Editing a Minibinder Against a TRAF3-like Protein

The target was TNF receptor-associated factor 3-like isoform X1, from Malacalcyonacea.

Target sequence: MPGTKITPEDRKKIDKKFICTSCDMLLCTPMQTQCGHLMCFACLQTLLESSNPRCPTDGTVLEKEKVYTDAFTKRELNGLCLHCTNQGCPWHDTYEALKVSYGGKKEM

Starting minibinder sequence: SRRVRRELERHGVRLDLGADLDDQGRPEFGARLSFPPDLSPADRDRVSSVVAPRVRRNRRAFRAAVREARRRGVELTPESLWEELRRAVQ

A model of the two together, with the target as the first chain:
Amino acid sequence: MPGTKITPEDRKKIDKKFICTSCDMLLCTPMQTQCGHLMCFACLQTLLESSNPRCPTDGTVLEKEKVYTDAFTKRELNGLCLHCTNQGCPWHDTYEALKVSYGGKKEM
Amino acid sequence: SRRVRRELERHGVRLDLGADLDDQGRPEFGARLSFPPDLSPADRDRVSSVVAPRVRRNRRAFRAAVREARRRGVELTPESLWEELRRAVQ
């Protein structure tokens, strides 16, 4: 799945490293490229399936054997406190909790 | 190996390994390289190439440790998976 939309206010507060370099949204299942950039699992898979898979930030030719799930960043992401993005929704909780509450929807 | 450690030190790169449960409750192995901001993309790629075999061996060791933990009846949680990872790759 590509990343998750977040409110502009939450985006200002969140470390920029948590924003996917491909889809420009909050990371969902963070993958680290061999050049040290973070992408969503789905975004990276789409890129690796292309004819010339290059990192969007620096052009490094990506190799599947050199990219991994970043479990450290994943744990950090799941603990971020975020606001619901639905209009009029006052809810806020951890990213992990919000994903469960919306039945797997990416909108907050 | 000492070659991987030396290469990481030469370039100021840190390798961290991690473990978690995925969204379906399955054990998941992961890795993170932390690069100095001024390290070139080419040097980053070179370090990653040197490190990749080490990470593969660590992933295999982690998977073996998880199988052993299951045989002992250990409940698989993020915390217990991190302990199995630490033991497997020391």
């Amino acid at each position: 799945m590509p990343g998750t939309k977040i409110t502009p206010e939450d985006r200002k507060k969140i470390d920029k490293k948590f924003i996917c370099t491909s889809c420009d949204m909050l990371l969902c299942t963070p993958m680290q490229t061999q050049c040290g950039h973070l992408m969503c699992f789905a975004c990276l898979q789409t890129l690796l399936e292309s004819s010339n898979p290059r990192c969007p930030t620096d052009g490094t030719v990506l190799e599947k054997e050199k990219v991994y799930t970043d479990a450290f960043t994943k744990r950090e992401l799941n603990g971020l406190c975020l606001h619901c993005t639905n209009q009029g929704c006052p809810w806020h909780d951890t990213y992990e909790a919000l994903k469960v509450s919306y039945g797997g929807k990416k909108e907050m | 190996s000492r070659r991987v450690r030396r290469e990481l030190e030469r370039h100021g790169v840190r390798l961290d390994l991690g473990a978690d449960l995925d969204d379906q409750g399955r054990p998941e192995f992961g890795a993170r390289l932390s690069f100095p901001p001024d390290l070139s993309p080419a040097d980053r790629d070179r370090v990653s190439s040197v490190v990749a075999p080490r990470v593969r061996r660590n992933r295999r060791a982690f998977r073996a440790a998880v199988r052993e933990a299951r045989r002992r009846g250990v409940e698989l949680t993020p915390e217990s998976l991190w302990e199995e990872l630490r033991r497997a790759v020391q």

All structures and outcomes were computed rather than measured, each effect being judged by comparing predicted interfaces.

The first mutant, E79K, had essentially no predicted effect on binding. Glu79 lay in helix 3 of the binder and made no lasting contact with the target, and neither did the lysine, which probably explains why a full reversal of charge mattered so little. The starting design remained the parent, the best design so far and the basis of the next mutant.

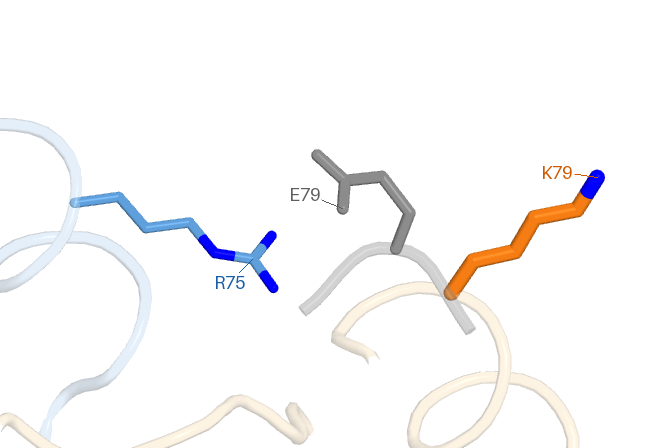
E79K is shown with target Arg75, with the old side chain in gray, the new one in orange and the target residue in blue. These views use one predicted model apiece and draw its polar contacts as dashes; the discussion ignores those that don't recur across predictions.

For R32Y, in strand 2, the prediction was reduced binding. Arg32 had rested against target Asp70 and Phe72. The tyrosine kept Asp70 but exchanged Phe72 for target Gln32. Arginine can lie along an aromatic ring while offering positive charge to a nearby carboxylate, and that combination may have suited this patch better than a neutral ring. The edit was dropped.

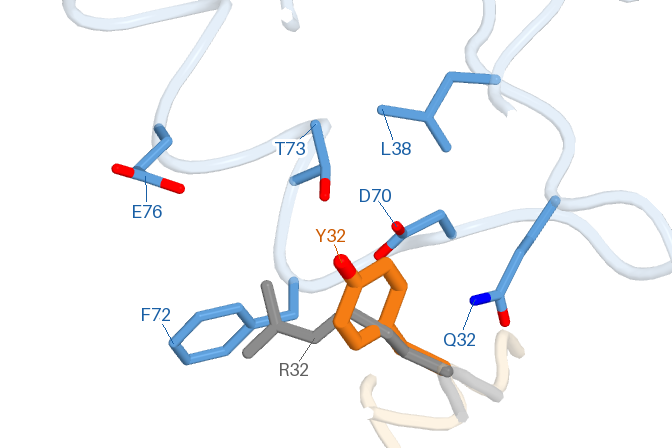
R32Y is shown with nearby target residues, including Gln32, Asp70 and Phe72.

W82E, in helix 3, merited a look because it improved predicted binding. Trp82 had lain against target Phe72 and Arg75, whereas the glutamate formed a salt bridge with Arg75. Elsewhere, binder Ser48 came into contact with target Lys66. Pairing with the arginine's charge was apparently worth more than covering it with a large ring. This mutant became the parent.

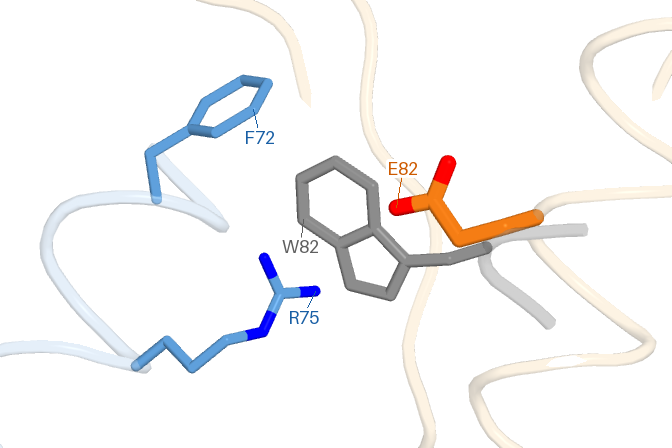
W82E is shown with target Phe72 and Arg75.

The main point about L17W, R44M and A52N, made together, was that they greatly weakened the modelled interaction. In the parent, Leu17 in strand 1 grazed target Phe72, and Ala52 in helix 2 sat just within reach of target Glu65, Lys66 and Tyr68. Arg44, also in helix 2, hydrogen-bonded to the backbone of target Cys35. The mutant could not be placed reliably on the target. Methionine cannot donate that hydrogen bond, and the other edits added bulk, but their effects could not be separated. None was kept.

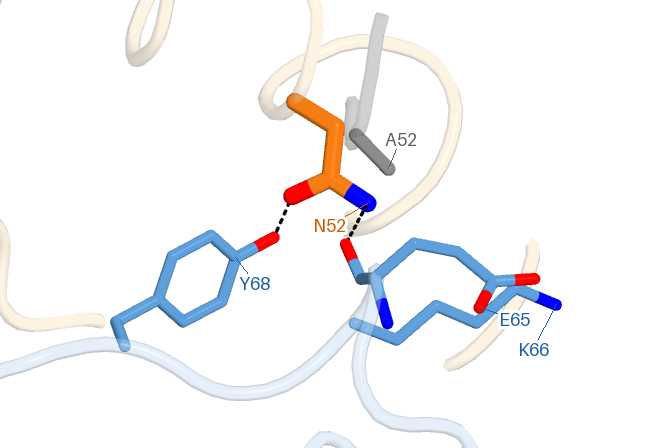
A52N is shown with target Glu65, Lys66 and Tyr68.

A31Y, in strand 2, was predicted to be strongly unfavorable. Ala31 had nestled against target Tyr68 and shared a main-chain hydrogen bond with target Thr69. The tyrosine preserved both and added a hydrogen bond to the backbone of target Lys66, while binder Ser48 lost its contact with that lysine. These contacts hardly explained so large a loss, although the ring may have crowded a place where the backbones ran close together. Alanine was retained.

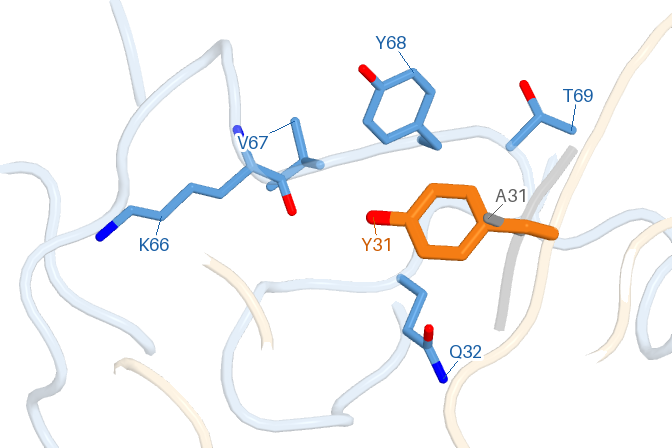
A31Y is shown with target Gln32, Lys66, Val67, Tyr68 and Thr69.

Next came S48N, in helix 2, and the prediction was sharply reduced binding. Ser48 had touched target Gln34 and Lys66 and hydrogen-bonded to the Gln34 backbone. The asparagine gave up that bond, but formed others with target Tyr68 and the Lys66 backbone. The added contacts gave no clear reason for the result; perhaps the longer amide fitted poorly between the helix and the target. The parent was unchanged.

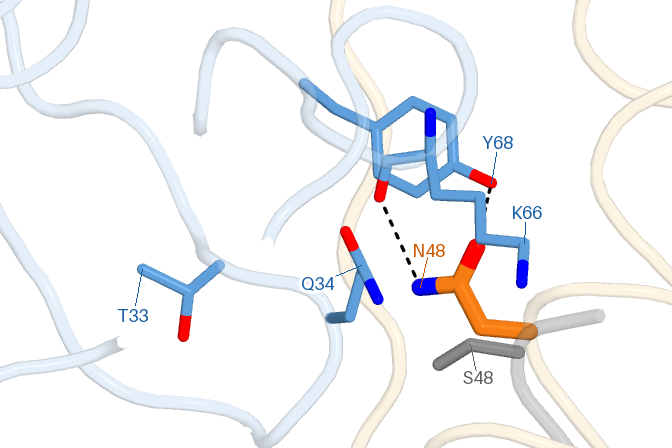
S48N is shown with target Thr33, Gln34, Lys66 and Tyr68.

The mutant combining A31P, L33F and R56A deserved attention because it severely impaired predicted binding. In the parent, Ala31 and Leu33 held strand 2 to target Thr69 and Gln32 through their backbones, while Arg56 in helix 2 only brushed target Glu65. No dependable arrangement emerged for the mutant complex. Proline was a plausible culprit, since it lacks an amide hydrogen and disrupts strands, but this mutant alone could not establish that. It was set aside.

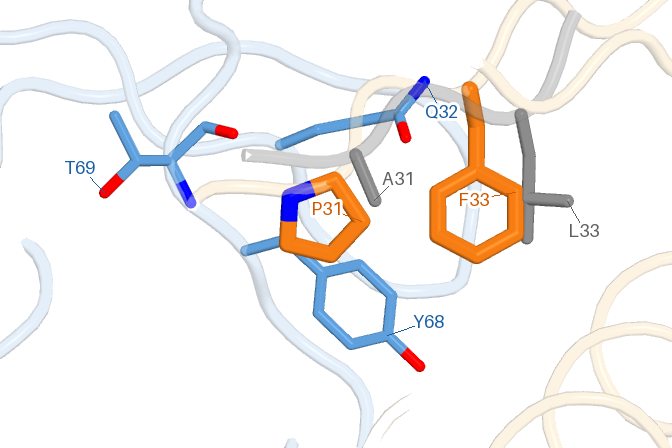
A31P and L33F are shown with target Gln32, Tyr68 and Thr69, with the mutant laid onto the parent's pose.

The finding for R56A alone was that it strengthened the modelled interaction. The glancing contact between Arg56 and target Glu65 disappeared, and the alanine made no persistent contact in its place, so the contacts did not explain the gain. Alanine favors helices and may have steadied helix 2. This mutant, carrying W82E and R56A, became the parent.

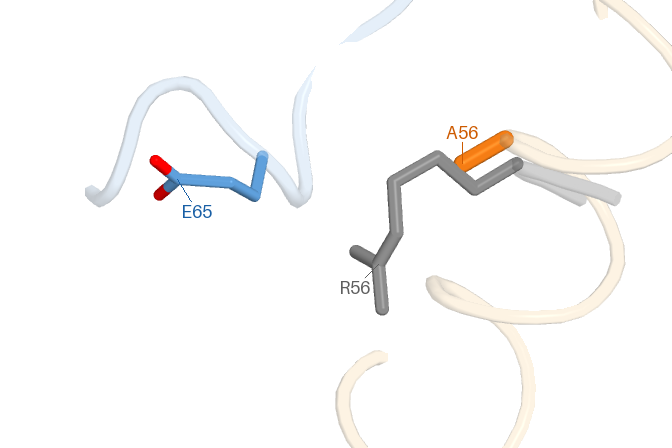
R56A is shown with target Glu65.

A31P, added to this parent, was computed to be unfavorable. The binder adopted a different pose, in which position 31 had left target Tyr68 and Thr69. The proline instead met target Phe72 and hydrogen-bonded through its backbone to target Arg75. The shift suggested that the original pose depended on an ordinary strand backbone here. The edit was not kept.

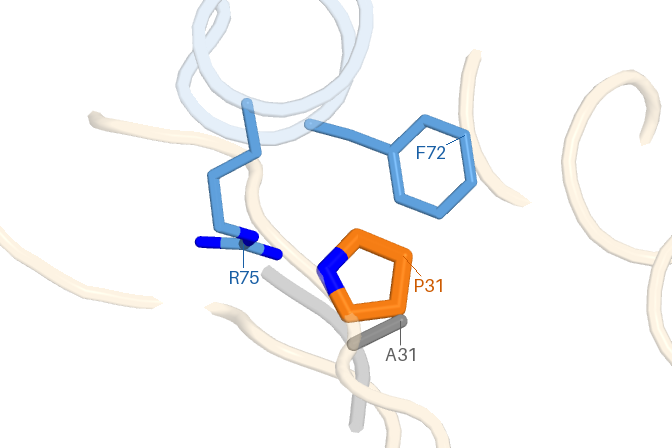
A31P is shown with target Phe72 and Arg75, with the old binder laid onto the new pose.

When L33F, S34T and S48V were examined together, the prediction was enhanced binding. In strand 2, Phe33 kept the backbone hydrogen bond to target Gln32 and newly reached target Tyr68, while Thr34, like the serine before it, had no regular partner. Val48 lost the serine's hydrogen bond but stayed against target Gln34 and Lys66. Binder Asp45 settled against Gln34, and binder Phe35 lost contact with target Cys35. Aromatic packing at position 33 and a compact nonpolar group at 48 could each have helped, but neither was isolated. All three edits passed into the new parent.

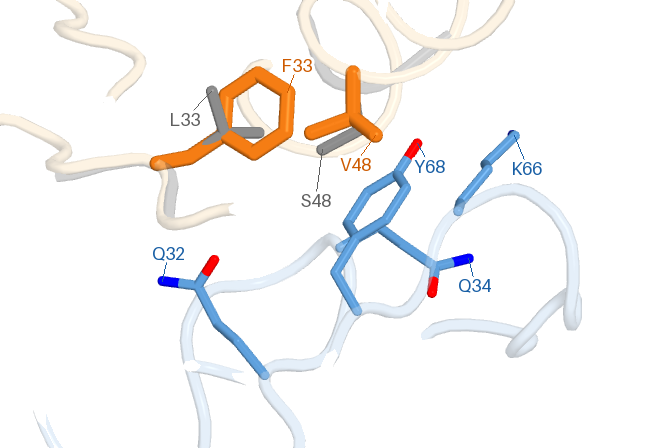
S48V and L33F are shown with target Gln32, Gln34, Lys66 and Tyr68.

A31E, F33W and F35Y were notable as a set because they badly impaired predicted binding. The parent's Ala31 and Phe33 both adjoined target Tyr68, and its loop residue Phe35 lay over target Gly36. The mutant's position on the target was uncertain. Every edit enlarged a side chain, and one added a charge, so crowding along this stretch was a reasonable but unproven explanation. The parent stood.

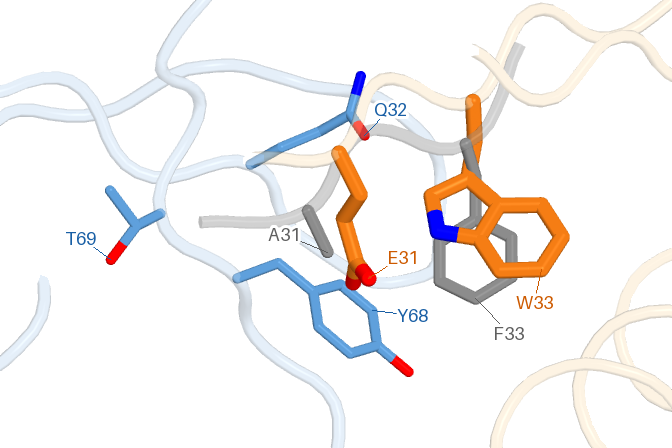
A31E and F33W are shown with target Gln32, Tyr68 and Thr69.

The essential result for R3E, F33L and D45H was a much weaker modelled interaction. Arg3, in helix 1, had made no sustained target contact. F33L removed the ring that met target Tyr68, and D45H removed a helix 2 carboxylate that hydrogen-bonded to target Gln34 and paired with target Lys66. With no trustworthy structure of the mutant complex, the loss could not be assigned to any one edit, and all were discarded.

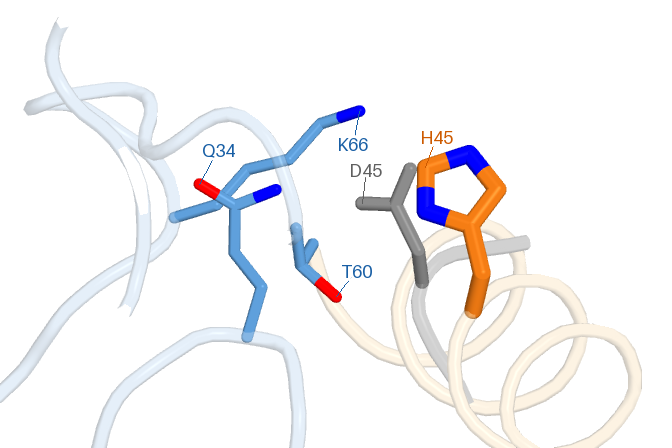
D45H is shown with target Gln34, Thr60 and Lys66.

E28W, in strand 2, was unfavorable in the prediction. Glu28 had leaned on target Thr69 and formed a salt bridge with target Lys74. The tryptophan spread across target Thr69, Ala71 and Lys74 but offered no charge. As at position 82, an acid seemed to serve better than an indole opposite a basic target residue. Glutamate stayed.

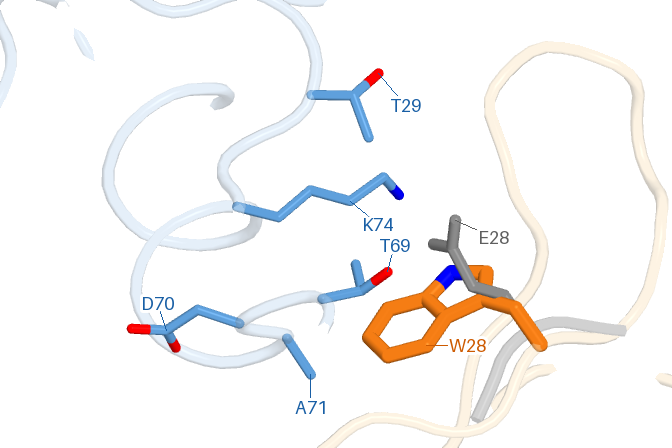
E28W is shown with nearby target residues, including Thr69, Ala71 and Lys74.

For P41I, in helix 2, the prediction was little change in binding. Pro41 had contacted target Asp58, and the isoleucine reached target Cys35 as well. Meanwhile, binder Asp45 lost its contact with target Thr60 but also escaped the like charge of target Glu63. These small gains and losses may have cancelled, and the parent kept its proline.

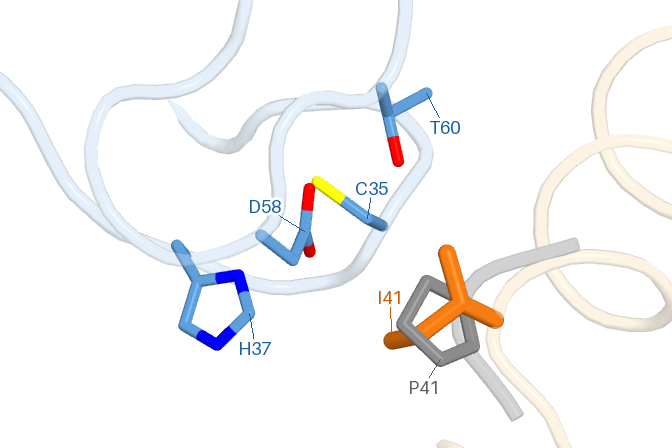
P41I is shown with target Cys35, His37, Asp58 and Thr60.

The mutant bearing A19H, R44Q and V55M was of interest because it greatly impaired predicted binding. In strand 1, Ala19 had hydrogen-bonded through its backbone to target Arg75, whereas His19 merely skimmed target Ala71. Gln44 lost the arginine's bond to the backbone of target Cys35, while Met55 in helix 2 met target Tyr68 as the valine had. Binder Asp20 traded its salt bridge with Arg75 for contacts with target Thr69, Ala71 and Lys74. Binder Leu21 lost its backbone hydrogen bond to Lys74, and binder Asp23 its salt bridge with target Lys99. This widespread loss of polar links probably mattered, though no single edit could be blamed. None was carried forward.

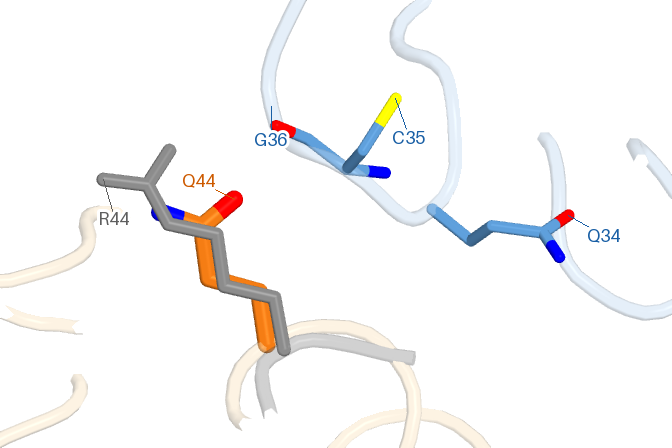
R44Q is shown with target Gln34, Cys35 and Gly36.

What mattered about D20Y, A31E and F35L was that together they weakened the modelled interaction severely. D20Y removed the strand 1 charge that paired with target Arg75, A31E put a carboxylate at the position facing target Tyr68 and Thr69, and F35L took away the ring over target Gly36. Any of these might have contributed, but the mutant found no well-defined binding mode from which to judge. The parent was retained.

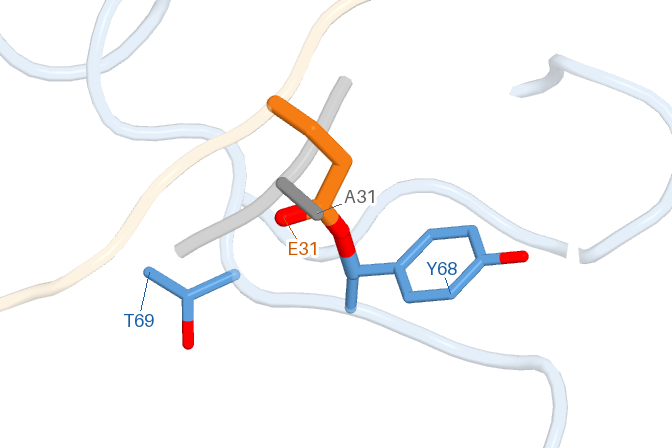
A31E is shown with target Tyr68 and Thr69.

A31F was computed to be highly unfavorable. Where alanine had fitted against target Tyr68 and bonded to the backbone of target Thr69, phenylalanine left the binder without a reliable placement. Because this ring lacks a hydroxyl, the result suggested that bulk had also been the trouble with tyrosine. Ala31 remained.

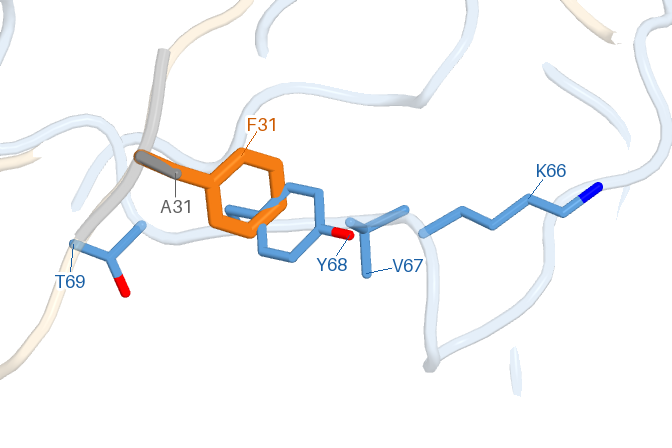
A31F is shown with target Lys66, Val67, Tyr68 and Thr69, with the mutant laid onto the parent's pose.

With D45N, the prediction was about the same binding as the parent. The asparagine kept the hydrogen bond to target Gln34 and the contact with target Thr60, though it lay less closely against Gln34. Removing the charge ended both the salt bridge with target Lys66 and the like-charge pairing with target Glu63, changes that plausibly offset each other. The edit was not adopted.

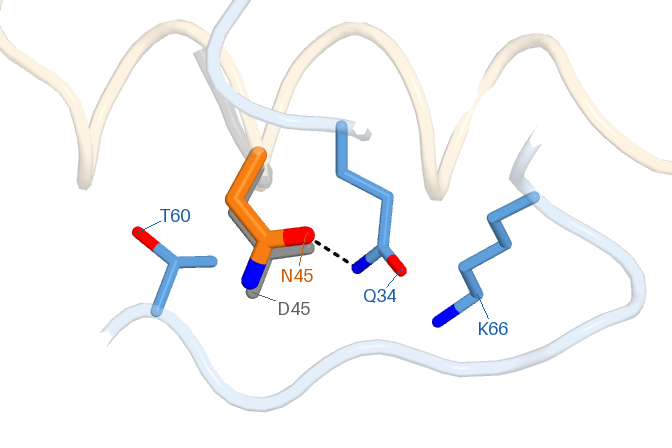
D45N is shown with target Gln34, Thr60 and Lys66.

G18N, in strand 1, was worth examining because it scarcely moved predicted binding. Gly18 had only grazed target Ala71 and Phe72. The asparagine lay against both and hydrogen-bonded to target Asp70 and the Ala71 backbone. Binder Arg32 gained a salt bridge with Asp70 and a hydrogen bond to target Thr73, and binder Asp20 reached Ala71. However, binder Asp16, Leu21 and Asp23 lost their respective links to target Phe72, Lys74 and Lys99. Contacts appeared to have been redistributed without net benefit, and the parent was kept.

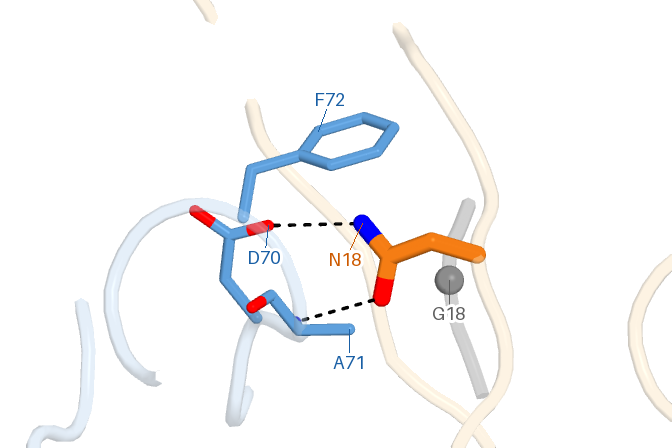
G18N is shown with target Asp70, Ala71 and Phe72.

The best design overall carried L33F, S34T, S48V, R56A and W82E. It was predicted to bind far better than the starting design, and its interface was modelled with confidence.

Final sequence: SRRVRRELERHGVRLDLGADLDDQGRPEFGARFTFPPDLSPADRDRVVSVVAPRVARNRRAFRAAVREARRRGVELTPESLEEELRRAVQ

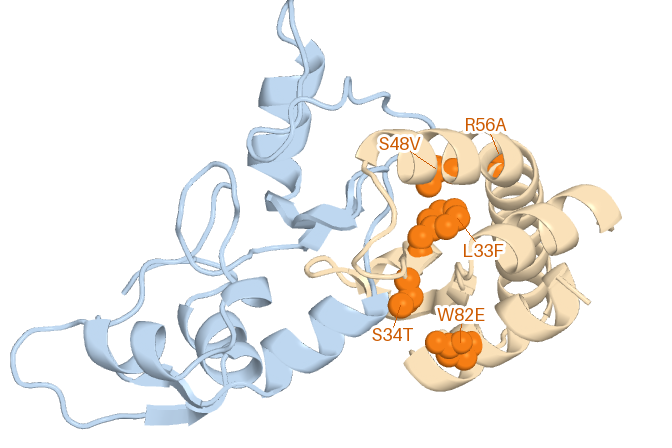
The final complex is shown with the target in pale blue, the binder in pale orange and the side chains that differ from the start as orange spheres.

Taken together, the predictions favored a binder whose strand 2 lay close to the target, with backbone hydrogen bonds from position 31 to target Thr69 and from position 33 to target Gln32. Alanine was preferred at 31 over every alternative tried. Binder Phe33 and Val55 joined it around target Tyr68, and a compact Val48 faced target Gln34 and Lys66, although Phe33 and Val48 were favored only as part of a combined change.

Opposite the target's basic helix residues, the predictions favored acids: binder Glu28 for Lys74 and binder Glu82 for Arg75. Arginine was preferred to tyrosine at position 32, beside target Asp70 and Phe72. Binder Ala19, Asp20, Phe35 and Arg44 also contacted the target, but were changed only in groups, so their individual worth remained uncertain. Position 45 accepted either aspartate or asparagine as a partner for target Gln34, positions 18, 41 and 79 tolerated the edits tried, and position 56 did better as alanine. The changes to avoid, according to the predictions, were aromatic rings or proline at 31, asparagine at 48, and tryptophan where a glutamate could pair with a positive charge on the target.